# Antibody Fv variants against the exodeoxyribonuclease 7 small subunit

The target is the small subunit of exodeoxyribonuclease 7 from Alphaproteobacteria.

Target sequence: MSETKRPEVASLSFEDALAELEQIVRGLESGQQKLEDAISAYERGAALRRHCEAKLAEAEARVAAIVEQADGGLGLRPLE

The binder is an antibody Fv whose heavy chain (HC) and light chain (LC) are each numbered sequentially.

Starting design: VH: QVQLVQSGAEVKKPGASVKVSCKASGYTSTKDYINWMRQAPGQGLEWMGWITTSNGTTTYADKFQGRVTFTLDTSISTAYMELSRLRSDDTAVYYCAREVFKKFEGFDYWGQGTLVTVSS VL: DVVMTQSPLSLPVTLGQPASISCRSSQSIDSFFGLIKLHWYLQKPGQSPQLLIYLASNRASGVPDRFSGSGSGTDFTLKISRVEAEDVGVYYCMQNGSRTSTFGQGTKLEIK

Predicted structure:
Amino acid sequence: MSETKRPEVASLSFEDALAELEQIVRGLESGQQKLEDAISAYERGAALRRHCEAKLAEAEARVAAIVEQADGGLGLRPLE
Amino acid sequence: QVQLVQSGAEVKKPGASVKVSCKASGYTSTKDYINWMRQAPGQGLEWMGWITTSNGTTTYADKFQGRVTFTLDTSISTAYMELSRLRSDDTAVYYCAREVFKKFEGFDYWGQGTLVTVSS
Amino acid sequence: DVVMTQSPLSLPVTLGQPASISCRSSQSIDSFFGLIKLHWYLQKPGQSPQLLIYLASNRASGVPDRFSGSGSGTDFTLKISRVEAEDVGVYYCMQNGSRTSTFGQGTKLEIK
């Protein structure tokens, strides 16, 4: 069935996006797709990769903010 | 209680084909790969390829390309491996193994193995 | 294909002593968002292989903490801090970070 039930990339958790990205990469590596399907998969794969990178950056920023708050409340050691 | 149960041992003549089944139970998976391996007597493990349970996409190791076919029957949670134009060096134990999309844990559950003997 | 080369291929060990198995890949096994797709399996005599270590360094469920994995790039190591009789079998490394998955040749661990 070729009906699209794929959720928007922006709505995916990091884990779901990473899993789908891996599946897309494996499909592209198969070399069996028609050109238009391969282009569509490549485009979605690029969006998934950016989404995963954004989720990691958000997590890193959140951890940095927690450390900075703790340092400001507990001592003078600069955030590293 | 995740289980992969394979079909029983088979004896084949050179030139024939064999079809090994791998029935999954004890879990509700919407997305995984079923990987197939073989192990000749006294030898190491050899990967043959995989099939996705989501849409039946396959990849085959180059050595087996053109001789092996993976299929699914999702209604009974069963994957199949068919190897054609058998020769004596295809004698081996054939394994299926699960690889879950989200876990990235390699092949976490293996079938019990199916001995295929090819002899004249 | 990525070729996986294990050493040693035969490893006789005295009970209670450490053991170490090396696995080298012909190409770097690149991190996929921090995931190194290199795994170790143990095949005990007469049994199917079982997952021992996944993603280079993570123990599978039920695996004793005397087993540890390490490495990155092309060089990987499985260590057993203290070999027990139940550890006898053939150990395989496997990579699934490329289009194909490939196993090392196996290392047979025996009690001498």

All structures and outcomes here are computed predictions, and real binding may differ.

The starting design sits mainly along one target helix. HC Tyr33 and HC Trp50 lie against target Arg26, which forms a salt bridge with HC Glu99. LC Lys37 pairs with target Glu22, and HC Lys102 with target Asp16. HC Phe104, LC Phe32 and LC Phe33 gather around target Leu18, with LC Phe33 also reaching a second helical stretch around Cys52. HC Phe101 rests on target Gln23, and LC Arg99 on target Glu29.

## 1. LC A56V

LC Ala56, in CDR-L2, has no stable contact with the target. Enlarging it to valine is predicted to improve binding, and this mutant becomes the working design.

The valine makes no lasting contact either. Elsewhere, HC Tyr33 gains a hydrogen bond to target Glu22, and LC Lys37 comes near the like charge of target Arg26. Any benefit is probably indirect, perhaps through a shift in how the Fv sits.

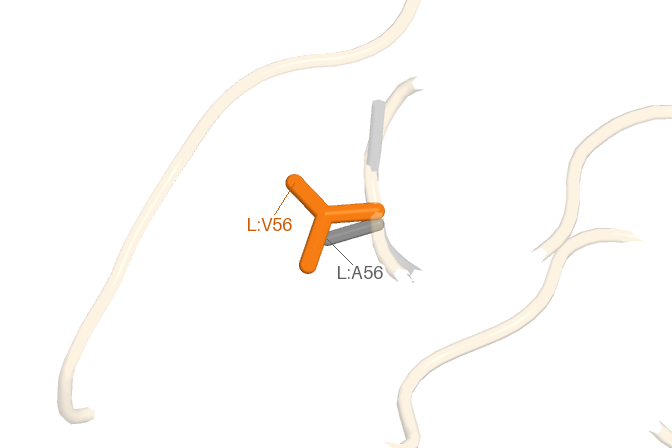
LC A56V, with the old side chain gray and the new one orange; target residues, blue in close-ups, are too distant to appear here. Dashes in these pictures mark polar contacts in a single prediction; the text goes by what most predictions agree on, which may be fewer bonds.

## 2. HC T52D

Aspartate brings a negative charge to CDR-H2 in place of HC Thr52, which does not consistently touch the target. Predicted binding is greatly impaired.

The mutant cannot be placed reliably on the target, so there are no contacts to explain the loss. The surrounding loops may accommodate the charge poorly in this background.

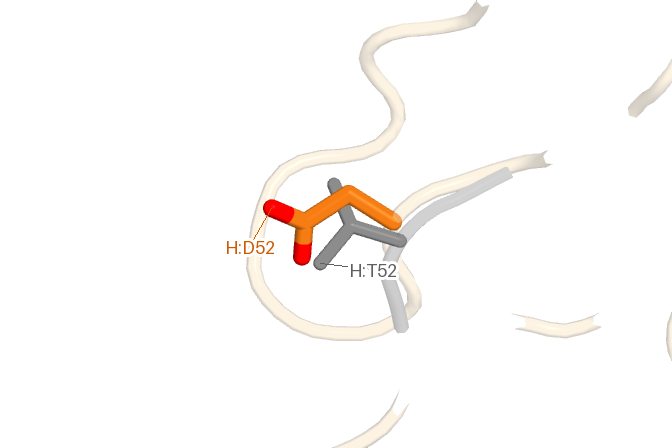
HC T52D overlaid on the working design's pose, with no target residue near enough to draw.

## 3. HC E99K

This mutation reverses the charge of HC Glu99 in CDR-H3, which pairs with target Arg26 but also lies near the negative target Glu22. Lysine is predicted to impair binding severely, and no dependable arrangement emerges.

A positive side chain might suit Glu22, but it would face a like charge at Arg26. The salt bridge seems to matter more.

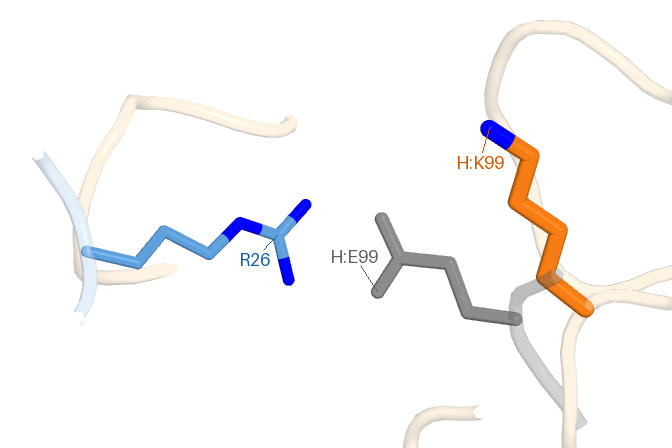
HC E99K superimposed on the working design's pose, beside target Arg26.

## 4. HC E99D

Aspartate keeps the charge that HC Glu99 presents to target Arg26, on a side chain one methylene shorter. This too is predicted to impair binding greatly, leaving the pose uncertain.

Charge alone appears insufficient. The carboxylate probably needs the reach of glutamate to meet the arginine well.

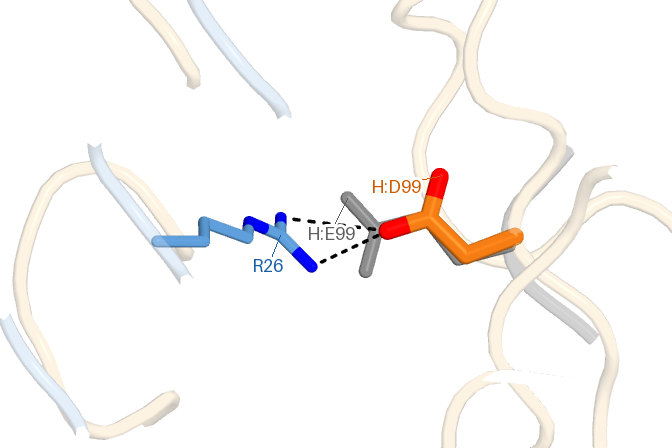
HC E99D with target Arg26.

## 5. LC K37Y

LC Lys37, in CDR-L1, forms a salt bridge with target Glu22 while sitting near target Arg26. With tyrosine here, modelled binding is sharply impaired.

The complex has no well-defined geometry. Losing the partner for Glu22, or having to fit a bulky ring, likely outweighs any relief of repulsion from Arg26.

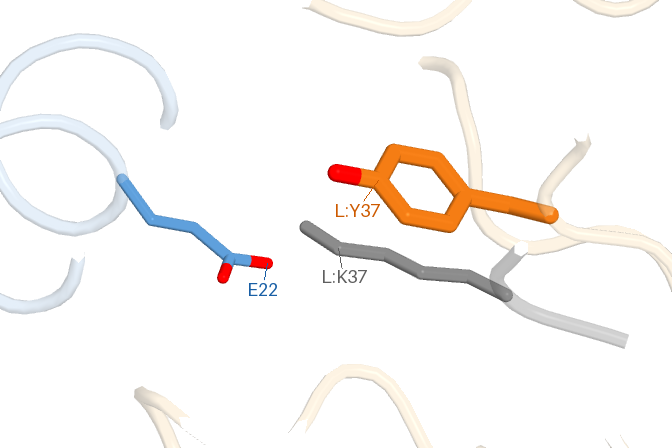
LC K37Y with target Glu22.

## 6. HC D32S and HC T52D

This mutant removes an aspartate from CDR-H1 and adds one to CDR-H2, at positions with no persistent target contact. The pair is predicted to impair binding heavily.

With no trustworthy pose, the cause stays open. HC D32S evidently does not rescue HC T52D, although it restores the net charge.

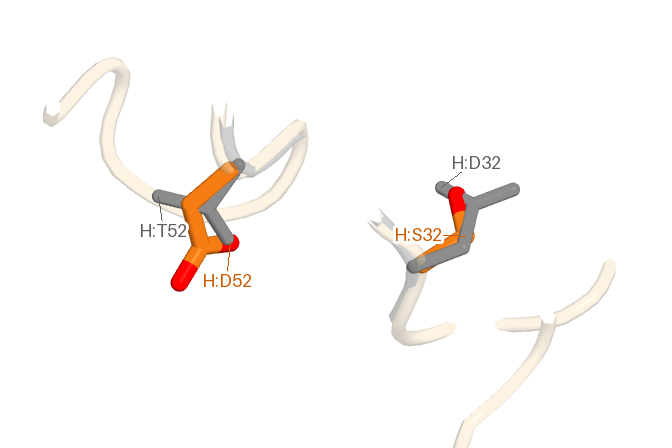
HC D32S and HC T52D overlaid on the working design's pose, with no target residue in range.

## 7. HC Y33S and HC E99W

HC Tyr33, in CDR-H1, lies against target Arg26 and hydrogen bonds to Glu22, while HC Glu99 pairs with the same arginine. Changing them to serine and tryptophan, respectively, brings a large predicted impairment.

The Fv finds no convincing position. Arg26 would lose both an aromatic neighbour and its counter-charge, though the two mutations' contributions cannot be separated.

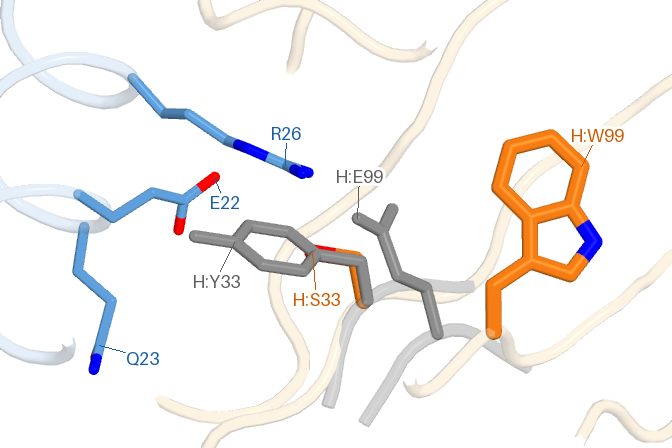
HC Y33S and HC E99W on the working design's pose, with target Glu22, Gln23 and Arg26.

## 8. HC Y33F

Phenylalanine keeps the ring that HC Tyr33 sets against target Arg26 and drops the hydroxyl that can bond to Glu22. Binding is predicted to be greatly impaired, and the placement becomes unreliable.

The hydroxyl seems important in this charged neighbourhood, whether for contact with the target or for organizing nearby binder side chains.

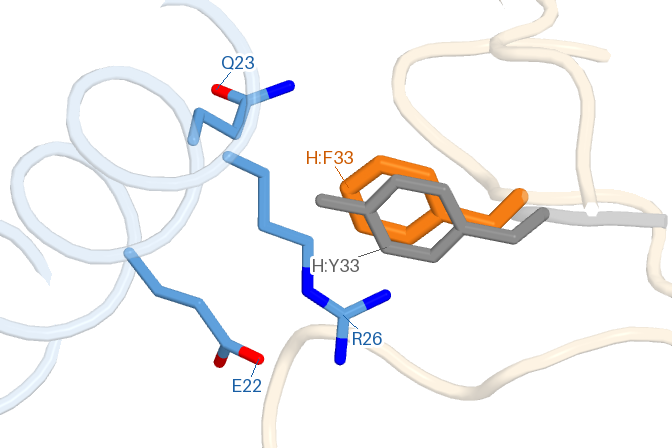
HC Y33F with target Glu22, Gln23 and Arg26.

## 9. HC F101L and LC D30L

Leucine replaces both HC Phe101, which rests on target Gln23 from CDR-H3, and LC Asp30, a CDR-L1 residue without a regular target partner. Together they are predicted to impair binding.

HC Leu101 touches target Ala19, Glu22 and Gln23, while LC Leu30 stays off the interface. HC Phe104 trades target Glu22 for Glu15, HC Tyr33 loses its hydrogen bond to Glu22, and HC Lys102 leaves Ala19. The wider contacts of HC Leu101 may come at its neighbours' expense, but the LC mutation could also be responsible.

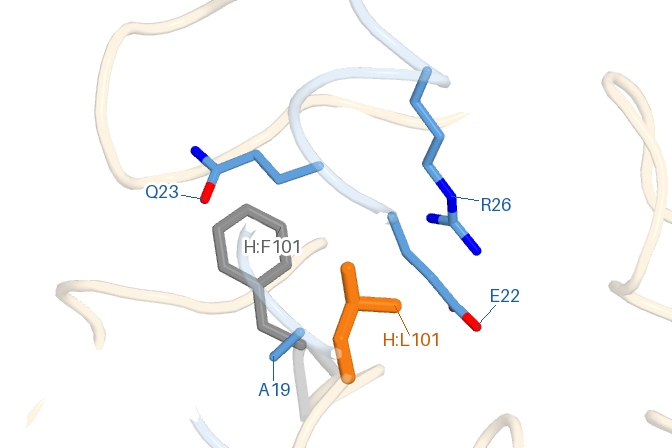
HC F101L with target Ala19, Glu22, Gln23 and Arg26.

## 10. LC F33W

LC Phe33, in CDR-L1, spans target Phe14, Leu18 and Leu21 on one side and Arg49, Cys52 and Glu53 on the other. The larger tryptophan is predicted to impair binding drastically.

No reliable complex results. The site may fit a phenyl ring closely and tolerate other shapes poorly.

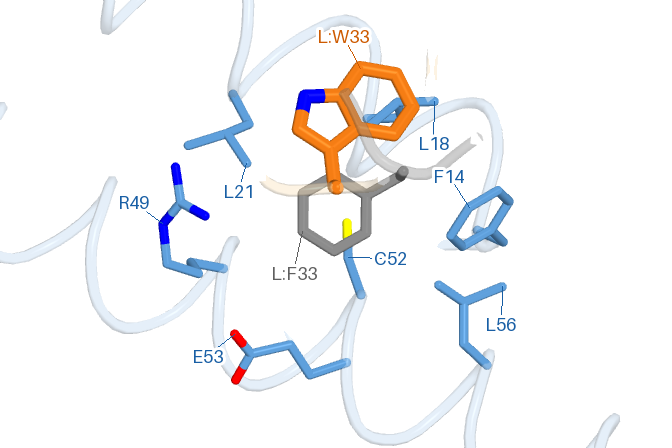
LC F33W overlaid on the working design's pose, among target residues including Leu18, Leu21, Arg49 and Cys52.

## 11. HC S29F and HC T52D

Aspartate at HC position 52 now comes with phenylalanine in place of HC Ser29 in CDR-H1. Neither original residue keeps contact with the target. The combination is predicted to improve binding, and both mutations enter the working design.

HC Asp52 and HC Ser54 now hydrogen bond to target Gln23. HC Tyr33 loses its bond to target Glu22, so that bond alone may not explain the value of its hydroxyl.

Since HC T52D alone fares so poorly on the same background, HC Phe29 makes the difference despite having no steady contact of its own. It may settle the heavy-chain loops so that the aspartate can meet the glutamine's amide. HC S29F is not tested alone, so the aspartate's contribution is unknown.

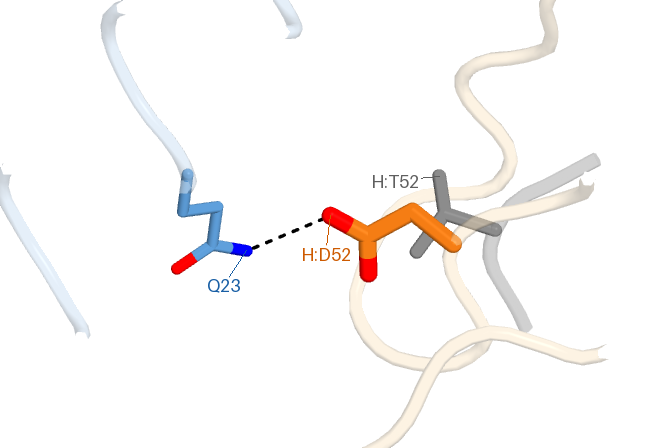
HC T52D with target Gln23.

## 12. LC F33I and LC N96V

Isoleucine replaces LC Phe33, currently against target Leu18, Leu21, Arg49, Cys52, Glu53 and Leu56. Valine replaces LC Asn96 of CDR-L3, which only grazes target Arg26. The prediction is impaired binding.

LC Ile33 reaches target Phe14 and retains Leu18, Arg49 and Cys52, but gives up Leu21, Glu53 and Leu56. LC Val96 remains at the fringe of Arg26, and HC Lys102 loses target Ala19. Poorer coverage by the smaller, branched isoleucine is a plausible cause, though neither mutation is isolated.

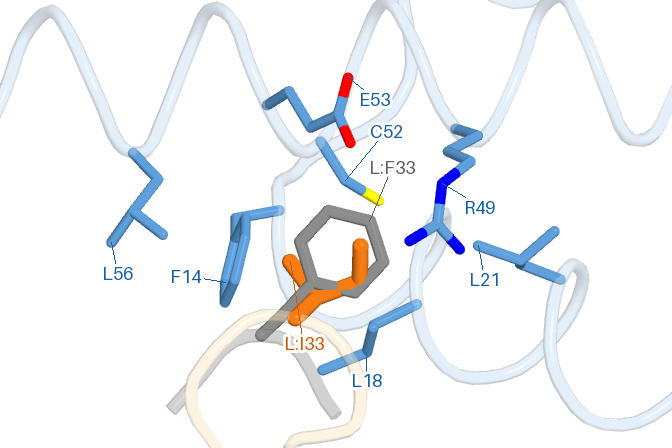
LC F33I with target Phe14, Leu18, Leu21, Arg49, Cys52, Glu53 and Leu56.

## 13. LC I29V

This mutation trims one carbon from LC Ile29, a CDR-L1 residue with no sustained target contact. It is predicted to impair binding greatly.

The pose is uncertain, and contacts offer no explanation. The isoleucine may support the loop carrying LC Phe32, Phe33 and Lys37 from within.

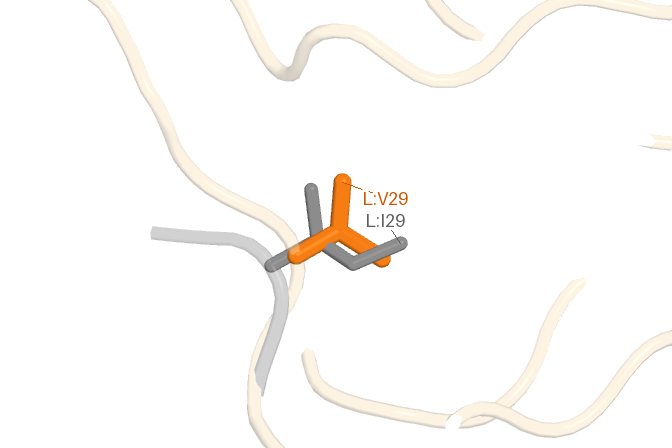
LC I29V superimposed on the working design's pose, with no target residue close enough to show.

## 14. HC F104M

HC Phe104, in CDR-H3, lies against target Leu18 and Glu22. Methionine, also hydrophobic but more flexible, severely impairs predicted binding.

The mutant has no clear placement. A flat, rigid ring probably covers this part of the helix in a way that a slender chain cannot.

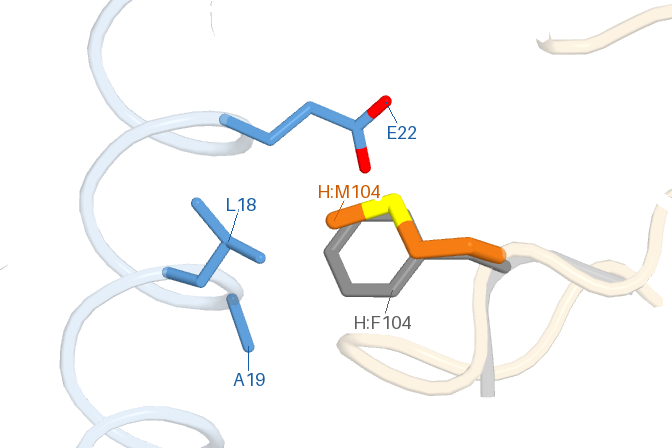
HC F104M on the working design's pose, with target Leu18, Ala19 and Glu22.

## 15. HC T57I

HC Thr57, in CDR-H2, brushes target Gly27, Ser30 and Gln32, where the helix gives way to a loop. Isoleucine is predicted to improve binding and is carried forward.

HC Ile57 settles against target Gly27, while HC Lys102 loses its contact with target Ala19. Glycine leaves the helix surface exposed, and a larger nonpolar side chain likely covers it better.

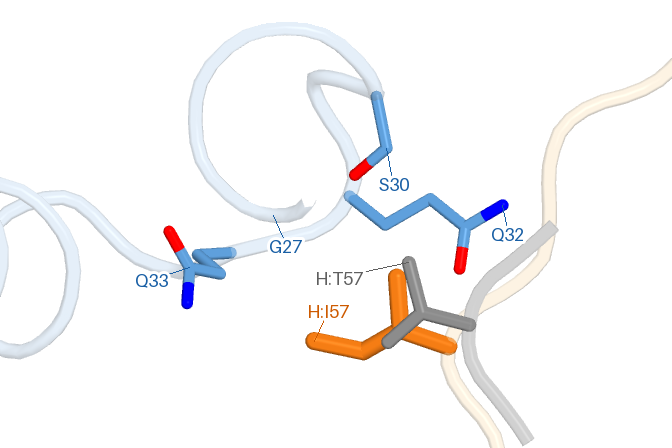
HC T57I with target Gly27, Ser30, Gln32 and Gln33.

## 16. HC D32S and HC V100D

HC Asp32 in CDR-H1 becomes serine, and HC Val100 in CDR-H3 becomes aspartate. Neither has a stable target contact beforehand. Predicted binding improves, and the working design takes both mutations.

The new residues also stay off the target, but HC Glu99 is no longer close to target Glu22. Relocating a negative charge may adjust CDR-H3 and ease that repulsion. Neither mutation can be credited alone.

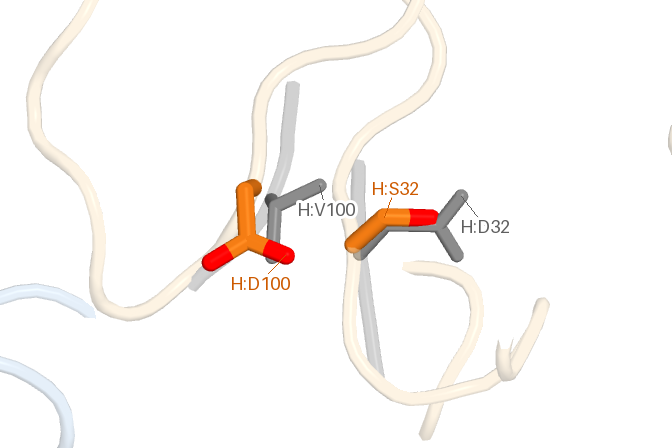
HC D32S and HC V100D, with no target residue near enough to draw.

## The final design and what the target wants

Mutant 16 is the best overall, carrying LC A56V with HC S29F, D32S, T52D, T57I and V100D. Its predicted binding is greatly improved over the start, and its interface is modelled with confidence. In this complex HC Thr58 hydrogen bonds to target Gln32, and HC Lys102 touches target Ala19 as well as pairing with Asp16.

Final design: VH: QVQLVQSGAEVKKPGASVKVSCKASGYTFTKSYINWMRQAPGQGLEWMGWIDTSNGITTYADKFQGRVTFTLDTSISTAYMELSRLRSDDTAVYYCAREDFKKFEGFDYWGQGTLVTVSS VL: DVVMTQSPLSLPVTLGQPASISCRSSQSIDSFFGLIKLHWYLQKPGQSPQLLIYLVSNRASGVPDRFSGSGSGTDFTLKISRVEAEDVGVYYCMQNGSRTSTFGQGTKLEIK

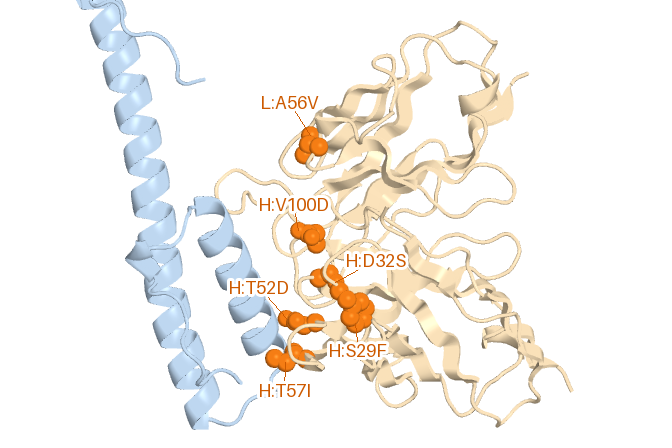
The whole final complex, with the target pale blue, the binder pale orange and side chains that differ from the start as orange spheres.

The predictions favor a binder that matches both charges at the centre of the helix. Target Arg26 takes a full-length glutamate at HC 99, with tyrosine at HC 33 and the untested HC Trp50 alongside, while target Glu22 takes lysine at LC 37. The hydrophobic patch around target Leu18 favors phenylalanine at LC 33 and HC 104, next to LC Phe32.

Around target Gln23, the preferred design keeps HC Phe101 and offers hydrogen bonds from HC Asp52 and Ser54, with the aspartate succeeding only alongside HC Phe29. Isoleucine at HC 57 suits the open surface at target Gly27. Away from direct contact, the predictions favor LC Ile29, LC Val56 and the pairing of HC Ser32 with Asp100.

They disfavor shortening or reversing the acid at HC 99, trading LC Lys37 for a neutral ring, removing the hydroxyl of HC Tyr33, and reshaping the rings at LC 33 or HC 104. Even conservative substitutions at this interface can carry a large predicted cost.